Target, the bacterial protein ApaG: MPQSEATTRGVRVHVSSEYSPAHSEPSRREWFFLYTVTIGNEGDRTVQLLQRHWVITDATGHIEEVRGPGVVGQQPVLRPGESFEYTSGCPLKTPFGSMHGSYQMLLDGGELFEAEIASFALSEPSTEH

Starting nanobody: EVQVVESGGGLVQPGGSLRLSCAASGFSPRVILVRVGWYRQAPGNQHERVAIISLRGATQYPDSVKGRFTISRDNAKNTGYLQMNSLKSEDTAVYYCATALLLVGKKNETYWGQGTQVTVSS

Predicted starting complex, target first:
């Protein structure tokens, strides 16, 4: 299962991805991937996720960028030791690709920084049985 | 034509239990229920989130209900549940289910039910 992890100023971002055959239709060039993000505050200050930025690359090298406020309609506030988990999806027109990006985080006291989302693969697994 | 329907509310004595259900329907098989949340509002108060559960089963609860309330989900039925134990008078509220639906190729959309009344009274 493809995964990635990075920590930026105490904010740990772990991602795992999974191909969803039930939501895919390769005959129509539709591959759908679920990705689950766990954001953990391993630092000693409260942070809030404000914005997300995704860079999505398919197997042809086509790049799509997604920017927006929050994740899944939320801007979670994480005290030291707290975490937040969510699942979302990424459609591709190819059976593999990758994602990476960042979250804009607000520290208590007003400073902004970007927490890294390390690159992870989106791939259709072997279908041999 | 997405529908979110809560059920299971009612009148209960302090210390009692209720189980709320939240059924999501009216969407194609290509739509994924990625998050179920329960919220409540008592008269004169703001909405309070009381439980959320992710697609993979991760849960969060505020301190006010932790240890007493349990959220669960049945992904095959697109249904979420809230088991409420050791109910107190301060749990009296209208309880709302919020479902995050992921439509392939679109961003998540949140759909709310109409609410179900829970009254804890001796």
């Amino acid at each position: 299962m493809p995964q990635s992890e990075a920590t930026t100023r105490g904010v740990r971002v772990h991602v795992s991805s999974e191909y969803s055959p039930a939501h895919s239709e390769p005959s129509r060039r539709e591959w759908f991937f679920l990705y689950t993000v766990t954001i953990g505050n391993e630092g000693d200050r409260t942070v809030q996720l404000l914005q997300r930025h995704w860079v999505i690359t398919d197997a042809t090298g086509h790049i799509e960028e997604v920017r927006g406020p929050g994740v899944v309609g939320q801007q979670p506030v994480l005290r030291p030791g707290e975490s937040f988990e969510y699942t979302s999806g990424c459609p591709l027109k190819t059976p593999f690709g990758s994602m990476h990006g960042s979250y804009q985080m607000l520290l208590d006291g007003g400073e902004l920084f970007e927490a890294e989302i390390a690159s992870f693969a989106l791939s259709e697994p072997s279908t041999e049985h | 034509e997405v529908q979110v329907v809560e059920s299971g509310g009612g009148l209960v004595q302090p210390g009692g239990s209720l189980r709320l259900s939240c059924a999501a329907s009216g969407f194609s098989p290509r739509v994924i229920l990625v998050r179920v949340g329960w919220y409540r509002q008592a008269p004169g108060n703001q909405h309070e989130r009381v439980a959320i559960i992710s697609l993979r089963g991760a849960t969060q609860y505020p301190d006010s209900v932790k240890g007493r309330f349990t959220i669960s989900r049945d992904n095959a039925k697109n249904t979420g549940y809230l088991q409420m134990n050791s109910l107190k008078s301060e749990d009296t509220a209208v309880y709302y289910c919020a479902t995050a639906l992921l439509l392939v190729g679109k961003k998540n959309e949140t759909y709310w039910g109409q609410g179900t009344q829970v009254t804890v009274s001796s």

The site spans several ApaG strands, including Phe32, Thr36, Phe84, Glu85 and Thr87, and loops carrying His23, Glu30 and Gln74. Numbering runs sequentially along each chain, with no antibody scheme. Structures and rankings alike come from a computer model's assessment of each variant's interface, not from measurement. Each design is compared with the parent sequence, the best one up to that point.

## Position 32: glutamine

How does I32Q, in CDR1, fare? It ranks far lower than the parent sequence. The binder's Ile32 rests against target His23, whereas the glutamine design cannot be docked reliably. A polar amide is probably a poor substitute for a hydrocarbon against this ring.

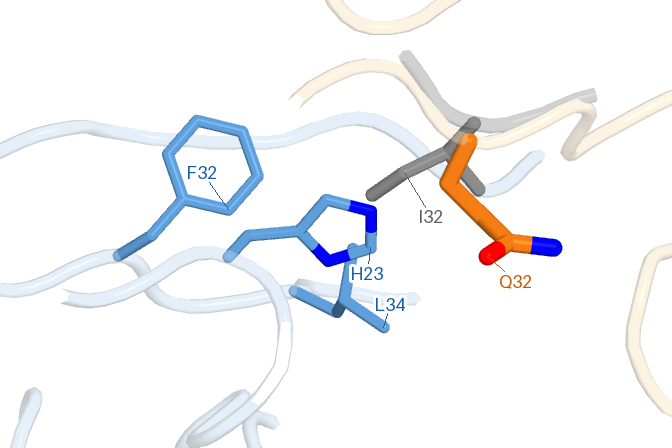
I32Q with target His23, Phe32 and Leu34, showing the old side chain in gray, the new in orange and target residues in blue. The close-ups each come from a single predicted structure, whose polar contacts are dashed; the text counts only contacts that most of the models share.

## Position 30: phenylalanine

What does R30F do in CDR1? The design underperforms in silico. The binder's Arg30 hydrogen-bonds to the backbone of target His23 and forms a salt bridge with target Glu30. Phenylalanine yields no dependable placement, perhaps because an uncharged ring suits this acidic loop poorly.

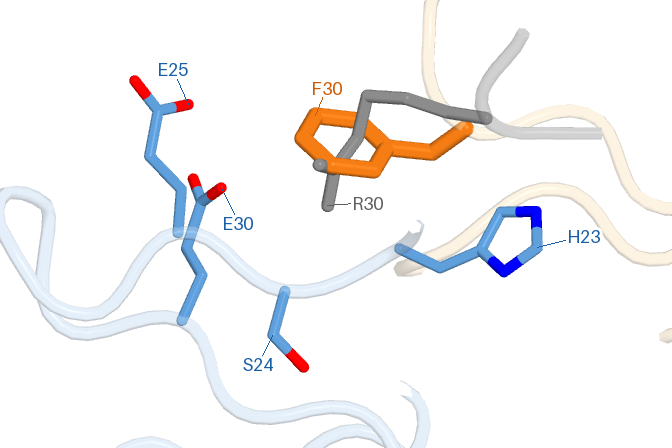
R30F with target His23, Ser24, Glu25 and Glu30.

## Position 56: threonine

Where does R56T, in CDR2, rank? Lower than the parent sequence. Arginine hydrogen-bonds to target Ser16 and Thr36, lies against Thr36 and pairs with Glu18. Threonine may be too short to reach this surface, though its design's pose is too uncertain to tell.

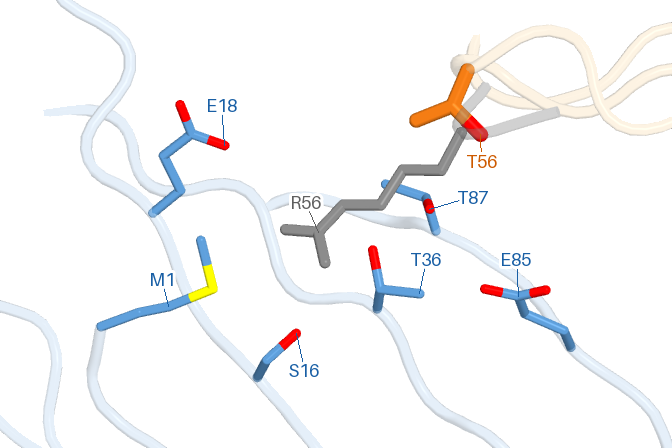
R56T with target Ser16, Glu18 and Thr36.

## Position 102: glycine

What follows from L102G, in CDR3? This change underperforms in silico. Leucine nestles against target Phe32 and Ser88, while the glycine design finds no trustworthy fit. Lost nonpolar contact and a looser loop are both plausible causes.

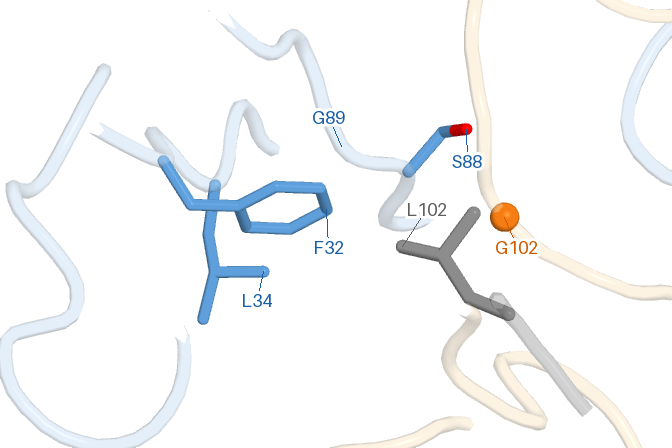
L102G with target Phe32, Leu34, Ser88 and Gly89.

## Position 32: threonine

How does the CDR1 change I32T compare? It ranks lower. Isoleucine's contact with target His23 gives way to an uncertain pose. Threonine keeps the branched shape but is smaller and polar, so this result and the glutamine one suggest a preference for nonpolar bulk.

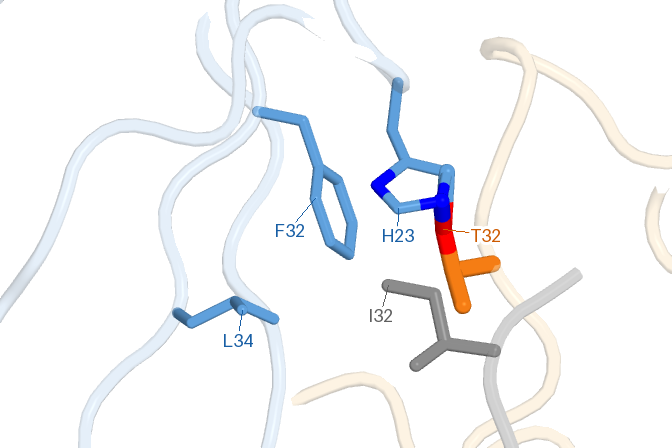
I32T with target His23, Phe32 and Leu34.

## Position 58: isoleucine

What is the effect of A58I, in CDR2? The design underperforms in silico. Alanine's methyl group sits against target Glu85, and with isoleucine the model cannot place the binder with confidence. The larger side chain may crowd the glutamate.

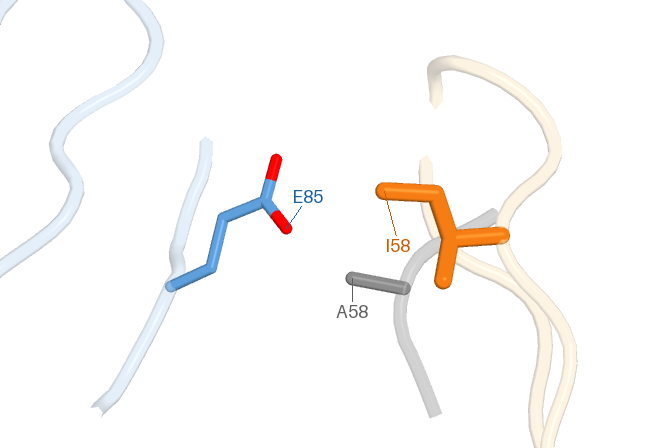
A58I with target Glu85.

## Position 106: glycine

How does K106G, in CDR3, fare? It ranks far higher and becomes the parent sequence. Lysine has no consistent target partner, while glycine grazes target Phe32, Ser88, Gly89 and Pro91.

The interface also rearranges. Binder Arg35 leaves target Phe84 and the Glu85 backbone to hydrogen-bond with the Val72 backbone and lie against Gln74. Binder Val104 loses its packing against target Phe32, and binder Lys66 comes near the similarly charged target Arg79. Removing a long, charged side chain and freeing the backbone may let CDR3 settle better against the strands.

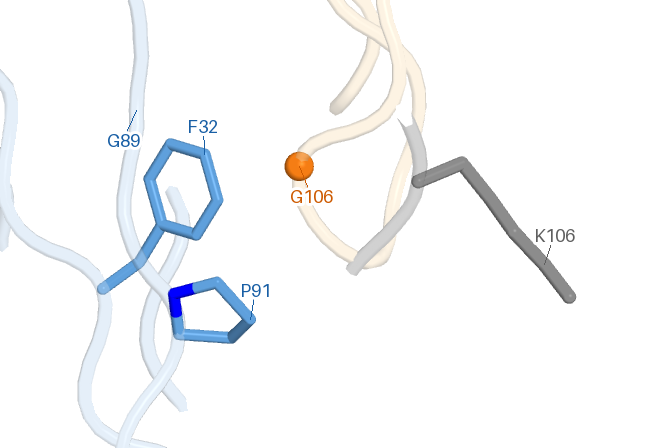
K106G with target Phe32, Gly89 and Pro91, the old binder laid onto the new pose.

## Position 105: serine

What does G105S do in CDR3? It outperforms the parent sequence in silico by a wide margin and is carried forward. Glycine brushes target Phe32 and Pro91, serine brushes only Pro91, and binder Arg35 loses packing against target Val72. These contacts do not explain the gain, although serine might restrain the loop.

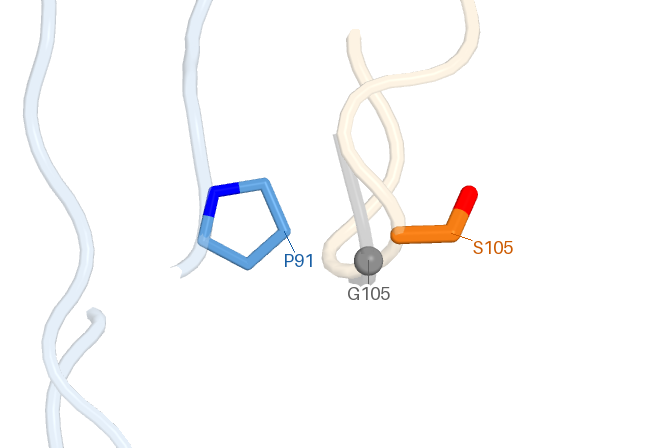
G105S with target Pro91.

## Position 55: glutamine

Where does L55Q, in CDR2, rank? It falls below the parent sequence. Both side chains lie against target Thr87. Elsewhere, binder Arg30 gains a backbone hydrogen bond to target His23, but binder Arg49 loses its hydrogen bond to target Gln74, and binder Arg56 its salt bridge with target Glu18. The cost may lie in these indirect losses.

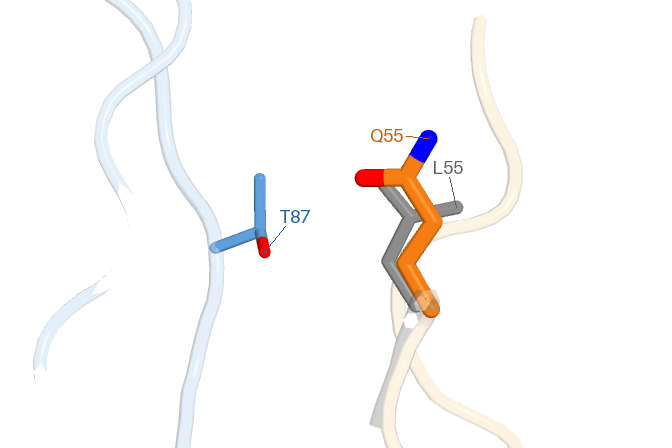
L55Q with target Thr87.

## Position 35: leucine

What follows from R35L, in CDR1? The design ranks higher and takes over as the parent sequence. Leucine keeps arginine's packing against target Gln74 but gives up the hydrogen bond to the Val72 backbone. Binder Asn108 also loses a hydrogen bond to target Ser88. A compact nonpolar group may be easier to bury here than a charge, outweighing both losses.

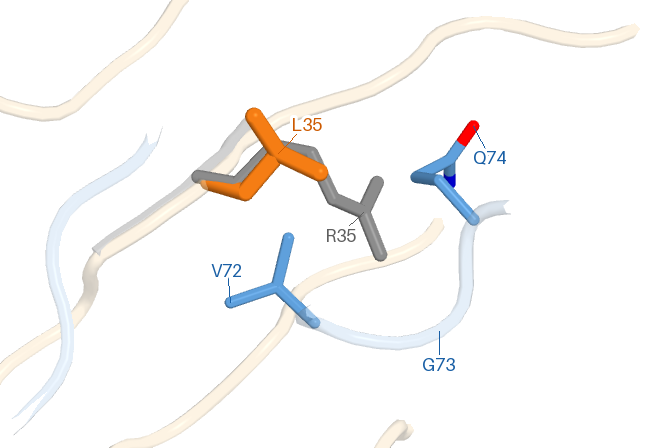
R35L with target Val72, Gly73 and Gln74.

## Position 30: lysine

How does the CDR1 change R30K compare? It ranks about level, so arginine stays. Lysine retains the backbone hydrogen bond to target His23 and leans on that residue, but lacks arginine's salt bridges with target Glu25 and Glu30. Those pairings seem dispensable here, though positive charge may still help.

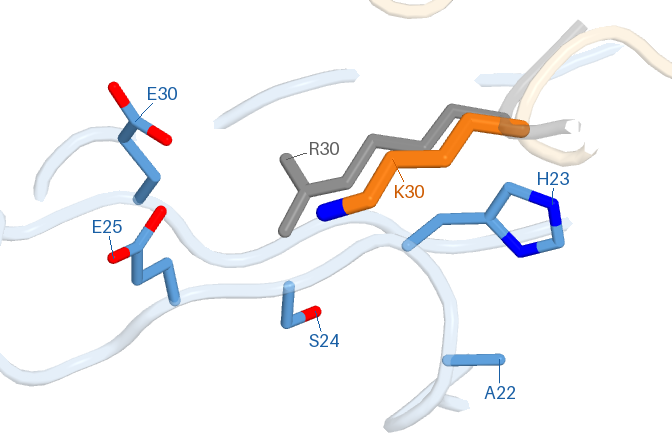
R30K with target His23, Glu25 and Glu30.

## Position 34: isoleucine

What is the effect of V34I, in CDR1? The ranking hardly moves, and the parent sequence stands. Valine skims target Val72 and Thr87, while the longer isoleucine makes fuller contact with Val72. That extra nonpolar contact brings no evident advantage.

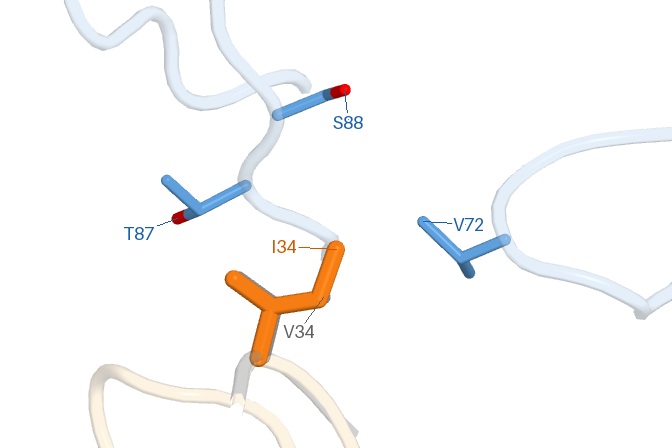
V34I with target Val72, Thr87 and Ser88.

## Position 104: methionine

How does V104M, in CDR3, fare? It roughly ties with the parent sequence and is not kept. Valine only just reaches target Phe32 and Pro91, whereas flexible methionine settles against His23 and Phe32. The contacts leave the tie unexplained.

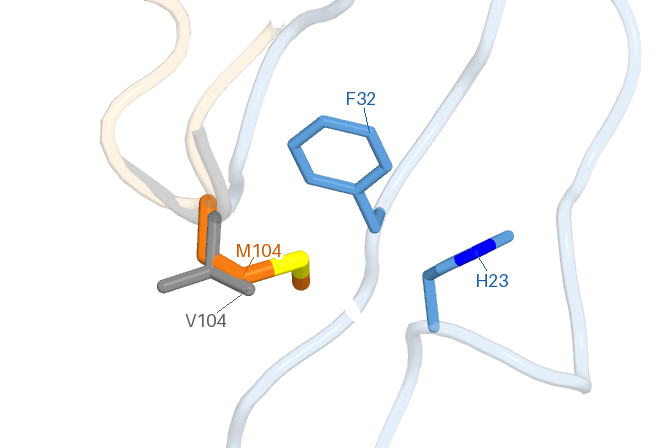
V104M with target His23 and Phe32.

## Position 105: aspartate

What does S105D do in CDR3? It performs about the same in silico, and serine remains. Both residues make glancing contact with target Pro91. Their similar standing fits the idea that replacing glycine matters more than a particular side-chain interaction.

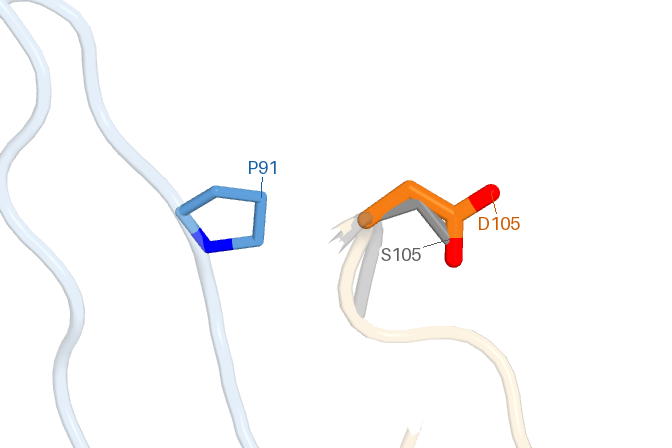
S105D with target Pro91.

## Position 56: leucine

Where does R56L, in CDR2, rank? About even with the parent sequence, which is retained. Leucine loses arginine's hydrogen bond to target Thr36 but still rests against it. Since threonine ranks lower, reach may matter more than charge, although that comparison involves a different parent sequence.

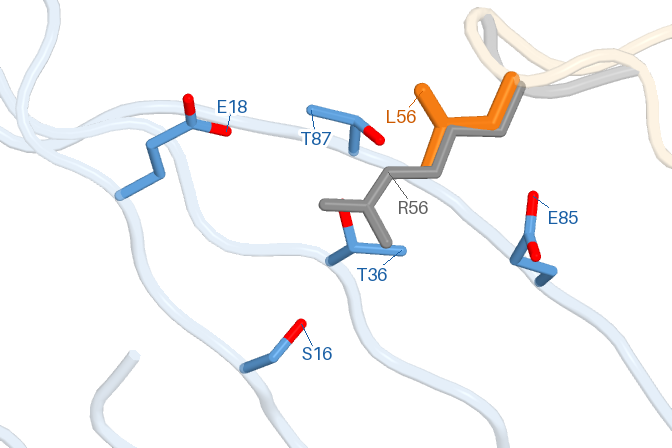
R56L with target Ser16, Glu18 and Thr36.

## What the predictions favor

The best design carries R35L+G105S+K106G and ranks far higher than the start, with a confidently predicted interface.

Its sequence: EVQVVESGGGLVQPGGSLRLSCAASGFSPRVILVLVGWYRQAPGNQHERVAIISLRGATQYPDSVKGRFTISRDNAKNTGYLQMNSLKSEDTAVYYCATALLLVSGKNETYWGQGTQVTVSS

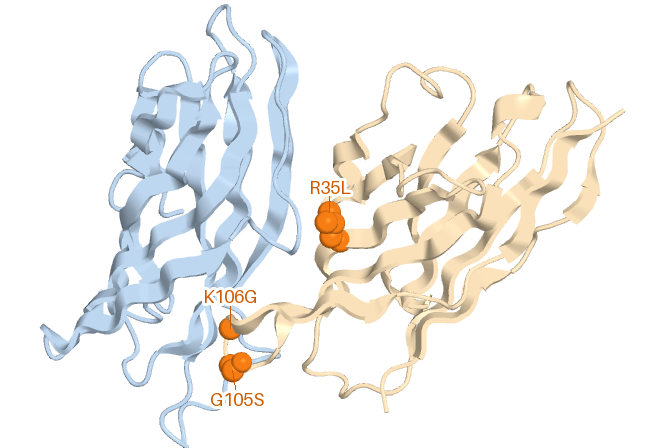
The final complex, with ApaG pale blue, the binder pale orange and the changed side chains of R35L+G105S+K106G as orange spheres.

The predictions favor nonpolar side chains at binder position 32 against target His23 and Leu34, at 35 against Gln74, at 55 against Thr87, and at 102 against Phe32, Ser88 and Gly89. They favor arginine or lysine at binder position 30, enough reach at 56 to meet target Thr36, and a small residue at 58. The largest gains come in CDR3, from glycine at 106 and serine at 105, where aspartate serves about equally.

Polar contacts complete the modelled interface, though no design tests them directly. Binder Tyr39 and Arg49 hydrogen-bond to target Gln74, binder Ser54 to target Glu85, and binder Gln60 to the backbone of target Ser83, while binder Asp63 forms a salt bridge with target Arg79.

On the binder, the predictions disfavor glutamine or threonine at 32, phenylalanine at 30, arginine at 35, glutamine at 55, threonine at 56, isoleucine at 58, glycine at 102 or 105, and lysine at 106.